# Reading the interface between a minibinder and a Bacteroidales acetyltransferase

Target sequence: MKQSYLTNERIYLRAVEPEDMDIMYEMENDPSMWDISNFTVPYSRYVLRQYIEGSQCDVFADKQLRLMIVSKSDHDILGTIDITDFVPLHSRGEVGIAVHKNYRRQGYATDALKLLCEYAFGFLSLKQLYAHVAVDNEVCLKLFASCGFTQCGLLKNWLQVEGCYKDAVLLQCLNPRK

Starting binder sequence: SSALDDALRSPEVAERVREYVARIMAKYGPDSLQVLKMAVMVFLQRIAEEEGLPKAVFEDVTDEETEEIARELREELQ

Predicted starting complex, target first:
Amino acid sequence: MKQSYLTNERIYLRAVEPEDMDIMYEMENDPSMWDISNFTVPYSRYVLRQYIEGSQCDVFADKQLRLMIVSKSDHDILGTIDITDFVPLHSRGEVGIAVHKNYRRQGYATDALKLLCEYAFGFLSLKQLYAHVAVDNEVCLKLFASCGFTQCGLLKNWLQVEGCYKDAVLLQCLNPRK
Amino acid sequence: SSALDDALRSPEVAERVREYVARIMAKYGPDSLQVLKMAVMVFLQRIAEEEGLPKAVFEDVTDEETEEIARELREELQ
Repeated sequence: MKQSYLTNERIYLRAVEPEDMDIMYEMENDPSMWDISNFTVPYSRYVLRQYIEGSQCDVFADKQLRLMIVSKSDHDILGTIDITDFVPLHSRGEVGIAVHKNYRRQGYATDALKLLCEYAFGFLSLKQLYAHVAVDNEVCLKLFASCGFTQCGLLKNWLQVEGCYKDAVLLQCLNPRK
Repeated sequence: SSALDDALRSPEVAERVREYVARIMAKYGPDSLQVLKMAVMVFLQRIAEEEGLPKAVFEDVTDEETEEIARELREELQ
């Protein structure tokens, strides 16, 4: 099947660039303004600069792949979507997504997740993608369900938030092409 | 011929792909053609991005074609 990867009519996904420093810093250090599928740890600008400068945009070298979600109409950065736990010997990776709350309810997160699945399953030929999502994150749970992810487990006390522990739903999507 | 065949006609590109796949084989071992296939595609995408080519350049690349190249590289590099 002929495919144009990482793009549709409304958005495209692209590698991180140095100009993305400010928005990545905001996302990592002010998560209240973002619908984030998994918990992140705050970083200094120095650490983020080293990450961006050290990235080879290569899932093997970086052991992850972070893509910026970009609007085609105005080139606004809508968020990020990434594969964070790339395990090539078992053909799997974990998905993380973060979309700014100003852009929710417009289908951008759904578009991005579908594009990532098409890339992961078609171009990379991964066997599966998975995600863990806090049990109370209804927005992200509905997002993953709408894109073919199903619950395969419950990770008790998986996330620590403000000194309290939360359960996480373990979700997976198997490559329909095998 | 496909974009993959066209890219590998360049001796410079072919040597870079070979060097990249050799590093991946050193880390993950030579047994998984799936790993080597992913390595070939990831590196060729990296080259296309360096040259400013659209992501569509790989629309005609088949799974069988990529697997064959990975198999050839594995035999050459072992």

The target is a Bacteroidales protein from the acetyltransferase family that includes N-acetylases of ribosomal proteins, and the binder is a helical miniprotein of 78 residues. Every structure here is a model, and every verdict on binding is a prediction drawn from it rather than a measurement.

The site is largely hydrophobic. The binder's second and third helices cover a patch formed by target Phe60, Phe86, Pro88, Leu89, Leu124 and Leu126, while its third and fourth helices meet target Phe123. The target also presents polar groups on Gln56, Asp58, Lys63 and Tyr119. Each trial makes one change to the current lead, which at first is the starting design.

## Trial 1: F58Y

Suppose we leave F58Y off our panel. Would we miss a better binder?

Result: Yes, it is predicted to bind better. Binder Phe58, on the fourth helix, rests against target Phe123. Tyrosine keeps that ring contact and adds a hydroxyl, but no new interaction explains the gain. F58Y joins the current lead.

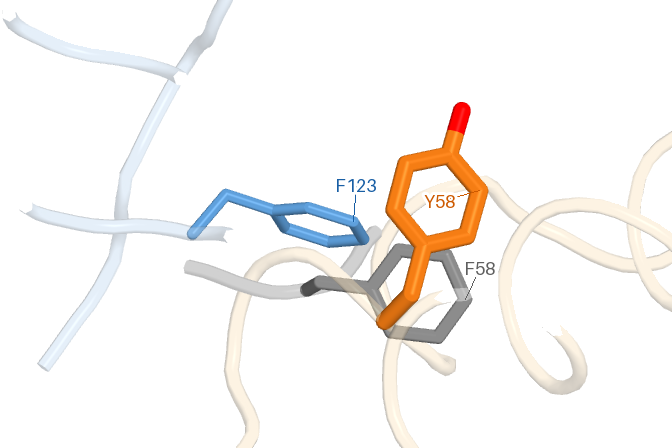
F58Y beside target Phe123, with the old side chain in gray, the new one in orange and the target in blue. Each close-up shows one of several predicted models, with close polar atoms joined by dashes; some don't hold up in repeat predictions, and the text doesn't count them.

## Trial 2: M38F

Does the binder hold the target better with M38F?

Result: No, predicted binding is far worse. Binder Met38, on the third helix, nestles among target Phe60, Phe86, Leu124 and Leu126. With phenylalanine the binder cannot be placed reliably, perhaps because a rigid ring does not fit where a flexible chain does. Met38 stays.

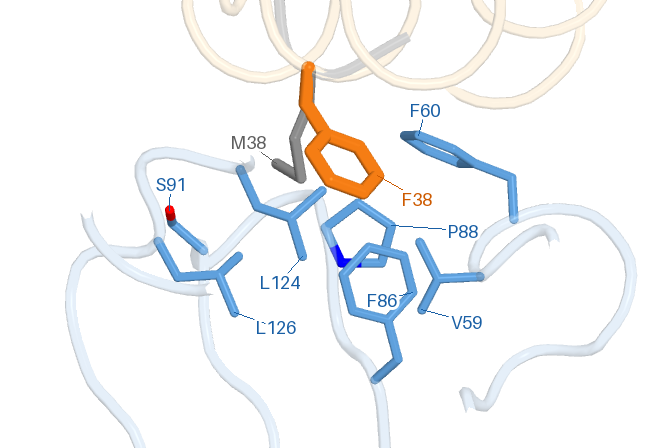
M38F laid onto the earlier pose, among target Phe60, Phe86, Leu124 and Leu126.

## Trial 3: M38L

A quick question: does M38L improve binding?

Result: No, it is predicted to bind far worse. Leucine is hydrophobic and close to methionine in size, yet the fit against target Phe60 and its neighbors gives way to an uncertain binding mode. Its shorter, branched shape may be the problem, and we keep methionine.

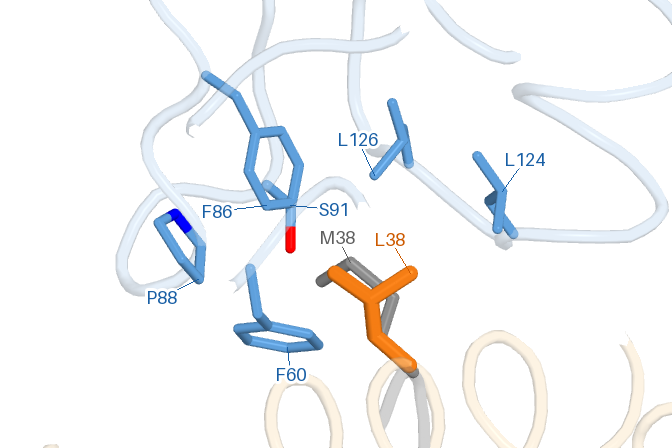
M38L with target Phe60, Phe86, Pro88, Leu124 and Leu126.

## Trial 4: M41G

What effect should we expect from M41G?

Result: It is expected to diminish binding. Binder Met41, on the third helix, lies against target Phe123, and the glycine variant has no dependable bound arrangement. Glycine removes the side chain and tends to loosen helices, so either effect could contribute. The change is set aside.

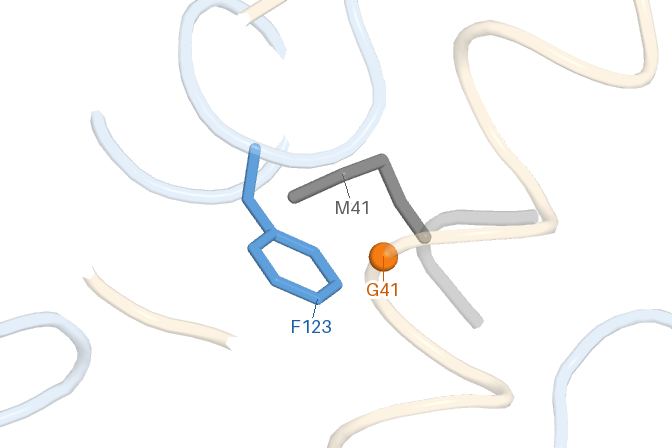
M41G superimposed on the earlier pose, next to target Phe123.

## Trial 5: A39S

If we skip A39S, do we pass up a better binder?

Result: No, predicted binding declines sharply, so we skip it. Binder Ala39, on the third helix, touches target Phe60. Serine leaves the binder's placement in doubt. A plausible reason is that its hydroxyl would be buried against a nonpolar ring without a hydrogen-bond partner.

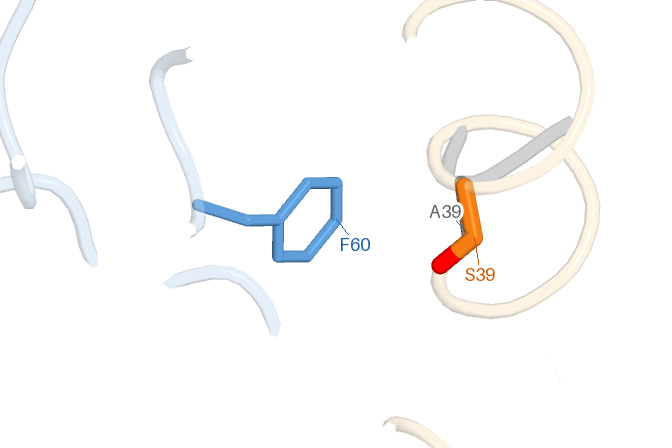
A39S laid onto the earlier pose, facing target Phe60.

## Trial 6: E59S

Is the target bound more tightly with E59S?

Result: No, computed binding is far weaker. Binder Glu59, on the fourth helix, only grazes target Lys2, Gln3, Ser4 and Tyr5 in the current lead, yet serine yields no trustworthy complex. Lost attraction to Lys2 might contribute, but such light contacts do not explain so large a drop. Glu59 remains.

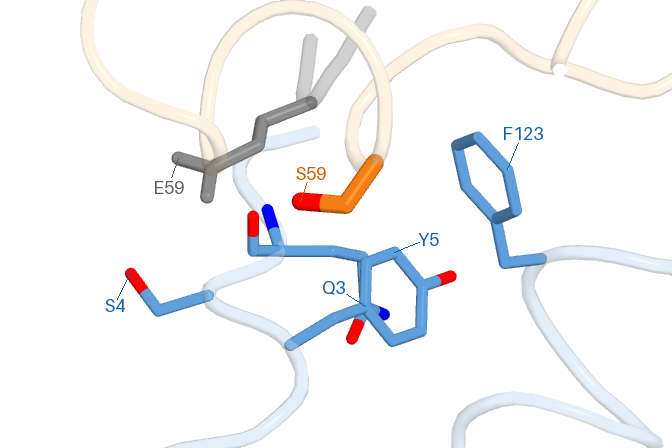
E59S overlaid on the earlier pose, with target Gln3, Ser4, Tyr5 and Phe123.

## Trial 7: M38Y

Quickly now: does M38Y help the binder?

Result: No, modelled binding falls steeply. Where binder Met38 fits among the target's phenylalanines and leucines, tyrosine gives no convincing docked structure. It brings both a bulky ring and a polar hydroxyl, which this hydrophobic cluster probably accommodates poorly. The current lead stands.

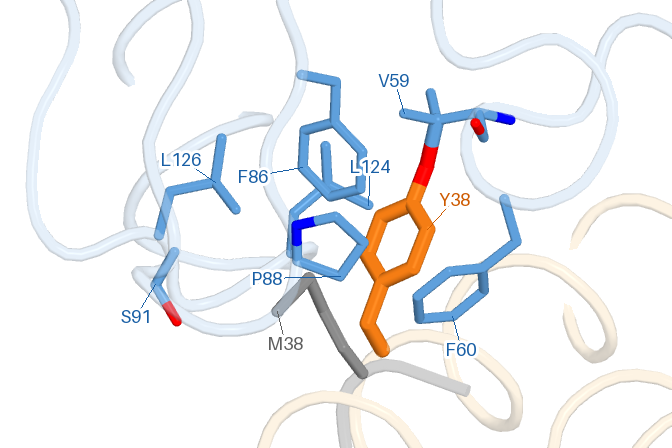
M38Y among target Val59, Phe60, Phe86, Leu124 and Leu126.

## Trial 8: M41R

How would you sum up the expected effect of M41R?

Result: It is expected to enhance binding greatly. Arginine leans on target Phe123 as methionine does, and binder Arg46 gains close contact with target Gln56 and Asp58. Arginine's long stem and flat, positive tip can both suit an aromatic ring, which may account for part of the gain. M41R is carried forward with F58Y.

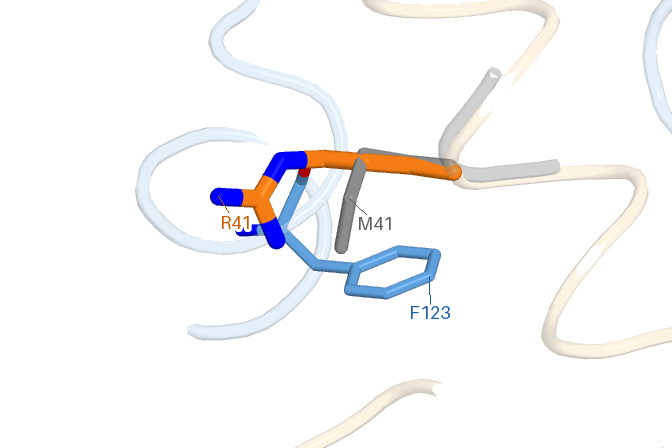
M41R alongside target Phe123.

## Trial 9: Y58I

Would discarding Y58I cost us a better binder?

Result: No, it is predicted to bind far worse, and we discard it. Isoleucine still reaches target Phe123, although binder Arg46 loses its snug fit against target Asp58. Hydrophobic contact alone seems insufficient at binder position 58, where a flat ring may match Phe123 better than a branched chain.

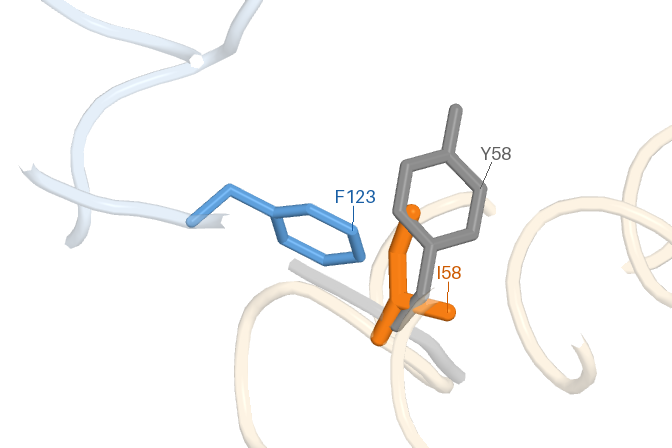
Y58I next to target Phe123.

## Trial 10: K27E

Does the binder do better with K27E?

Result: Yes, predicted binding improves. Binder Lys27, on the second helix, puts a positive charge near target Lys63. Glutamate replaces that likely repulsion with a salt bridge, and binder Met38 also picks up contact with target Pro88. The current lead now carries K27E, M41R and F58Y.

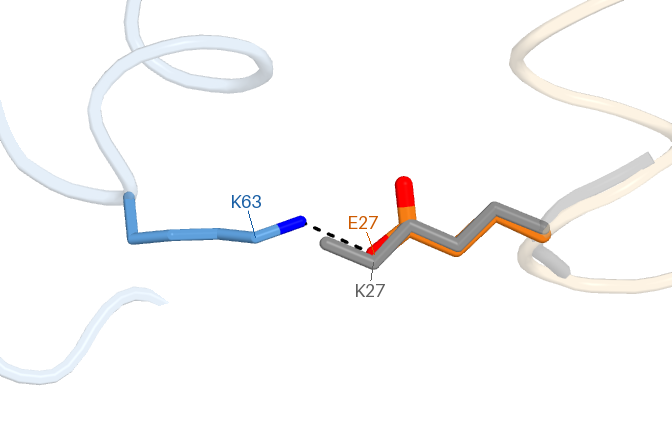
K27E opposite target Lys63.

## Trial 11: S32N

A quick guess: does S32N strengthen binding?

Result: No, computed binding stays about the same. Binder Ser32 sits in a loop and just brushes target Leu89, as does asparagine. Binder Gln34 loses its hydrogen bond to the backbone of target Ser125, at little apparent cost. We retain serine.

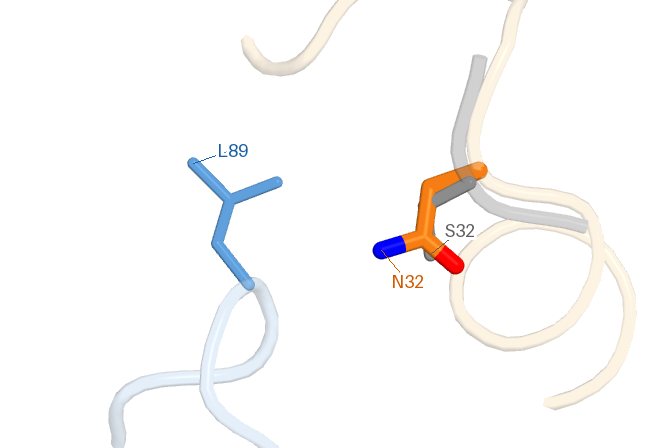
S32N near target Leu89.

## Trial 12: M38L

Briefly, what should M38L do now that the current lead includes Arg41 and Glu27?

Result: It is expected to diminish binding greatly. Leucine keeps methionine's contacts with target Phe60, Phe86 and Leu124 but misses Pro88 and Leu126. The hydrogen bond from binder Gln34 to target Ser125 also goes. This suggests that methionine's reach and flexibility let it fill the site, and it stays.

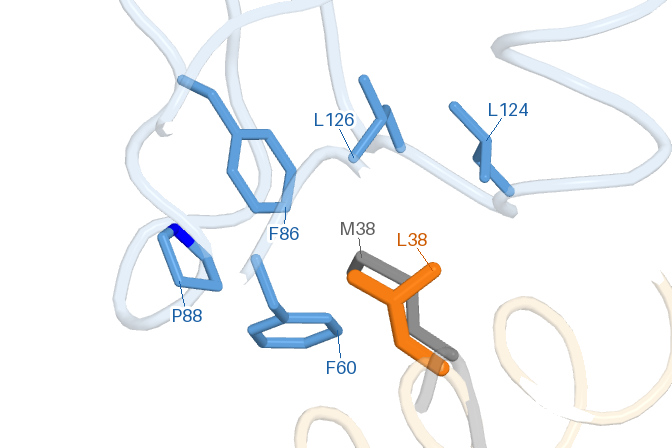
M38L surrounded by target Phe60, Phe86, Pro88, Leu124 and Leu126.

## Trial 13: Y58Q

Say we drop Y58Q. Have we lost a better binder?

Result: No, modelled binding is much weaker, so we drop it. Glutamine gives up tyrosine's contact with target Phe123 and finds no lasting replacement. Binder Gln34 and Gln45 lose their hydrogen bonds to target Ser125 and Tyr119, and binder Met38 parts from target Pro88. The ring may therefore help seat the wider interface.

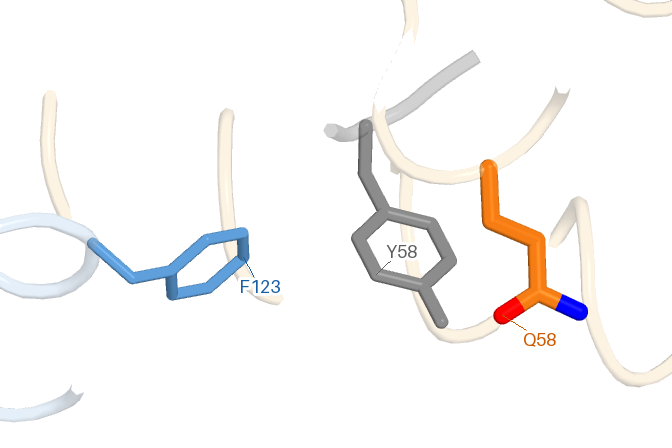
Y58Q with target Phe123.

## Trial 14: Y28D

Does Y28D give the binder a better grip?

Result: No, it is predicted to be far worse. Binder Tyr28, on the second helix, covers target Phe60, Pro88 and Leu89 and hydrogen-bonds to Lys63. Aspartate trades these for a salt bridge to Lys63, while binder Glu27 loses its own bridge and binder Val35 leaves target Leu89. New contacts from binder Lys55 and Glu59 near the target's N-terminus apparently cannot compensate. We keep Tyr28.

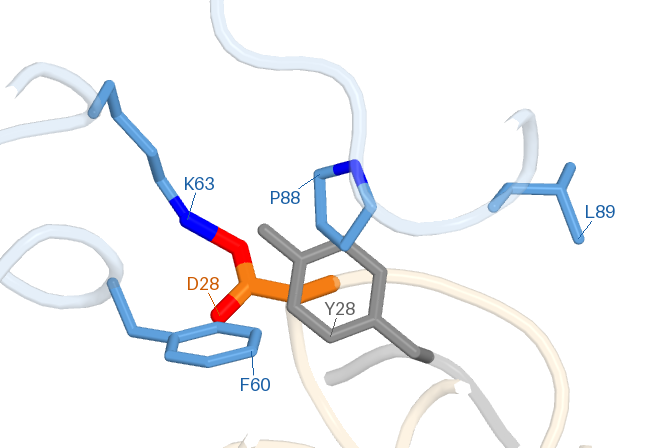
Y28D with target Phe60, Lys63, Pro88 and Leu89.

## Trial 15: Q45L

Your first instinct: does Q45L raise affinity?

Result: No, predicted affinity falls. Binder Gln45, on the third helix, lies against target Tyr119 and Phe123 and hydrogen-bonds to Tyr119. Leucine keeps only Phe123. Binder Arg41 gains a hydrogen bond to the Phe123 backbone, but binder Arg46 sits less closely against target Asp58. Losing Tyr119 is a likely cause of the decline, and Gln45 stays.

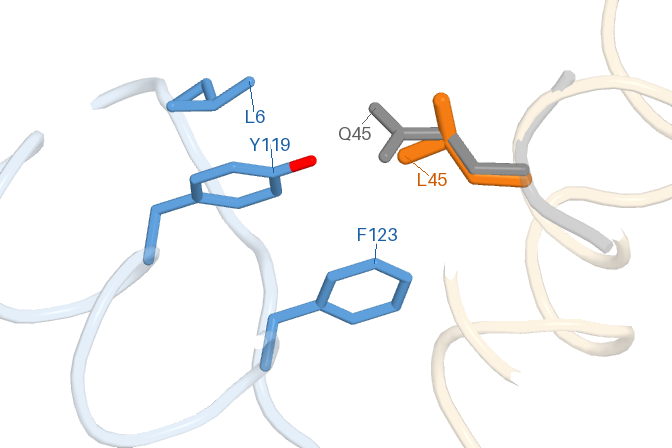
Q45L with target Leu6, Tyr119 and Phe123.

## Trial 16: A26E

What is your short forecast for A26E?

Result: It is expected to have essentially no effect. Binder position 26 is on the second helix, where neither alanine nor glutamate makes sustained contact with the target. Unlike Glu27 next door, this charge finds no partner. The change is not adopted.

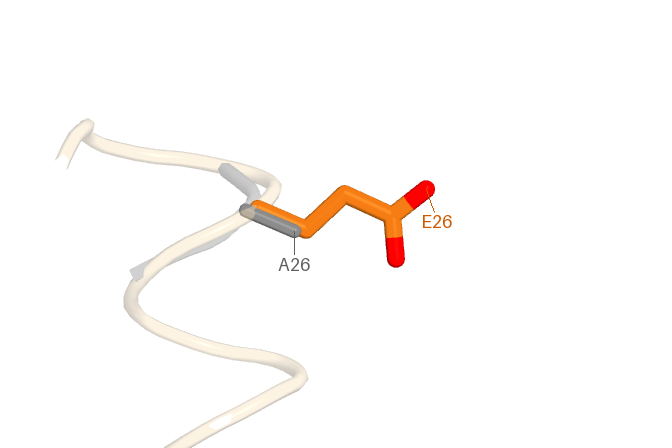
A26E, with no target residue close enough to be drawn.

## Trial 17: D60E

Would leaving out D60E mean missing a better binder?

Result: No, it is predicted to bind about the same. At binder position 60, on the fourth helix, both acidic side chains merely skim target Lys2. Binder Met38 loses contact with target Pro88 without an evident penalty. Asp60 remains.

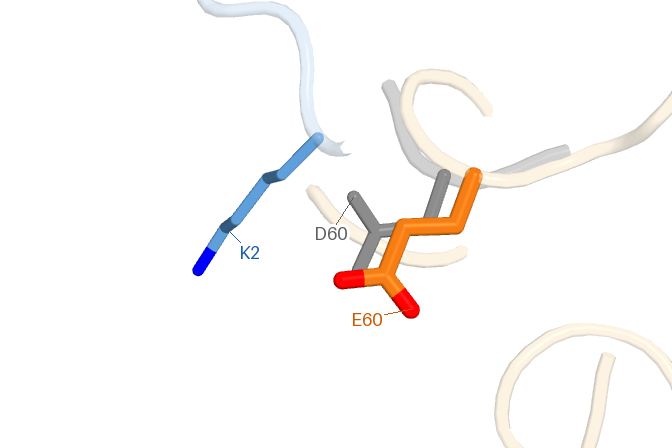
D60E near target Lys2.

## The best design and what this target wants

The best design of the series combines K27E, M41R and F58Y. It is predicted to bind far better than the start, with a confidently modelled interface.

Final binder sequence: SSALDDALRSPEVAERVREYVARIMAEYGPDSLQVLKMAVRVFLQRIAEEEGLPKAVYEDVTDEETEEIARELREELQ

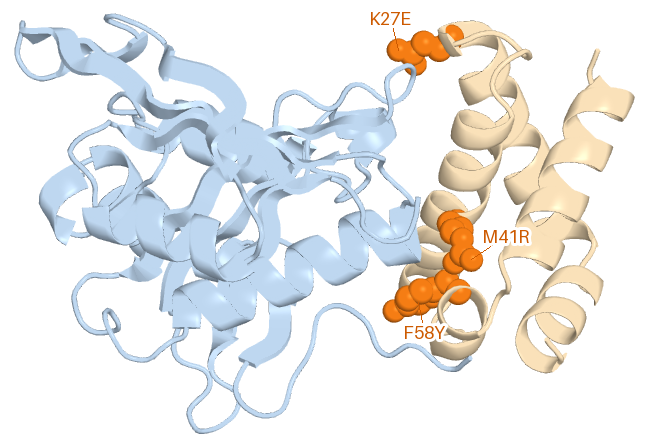
The whole final complex, with the target in pale blue, the binder in pale orange and the side chains that differ from the start as orange spheres.

At the hydrophobic patch around target Phe60, the predictions favor flexible methionine at binder position 38, small nonpolar alanine at 39 and tyrosine at 28. Binder Ile24, Val35 and Val42 complete this surface, though no trial varies them. Around target Phe123, the preference is for arginine at binder position 41, an aromatic ring at 58 (tyrosine ahead of phenylalanine), and glutamine at 45, which also hydrogen-bonds to target Tyr119.

At the rim, the models favor complementary charge, with binder Glu27 facing target Lys63. Binder Tyr20 and Arg46, both unvaried, engage target Asp58. Glutamate at binder position 59 is strongly preferred to serine, for reasons the contacts leave unclear.

The predictions argue against leucine or a ring at binder position 38, serine at 39, glycine at 41, leucine at 45, and giving up the rings at 28 or 58. The changes tried at the peripheral positions 26, 32 and 60 make little predicted difference.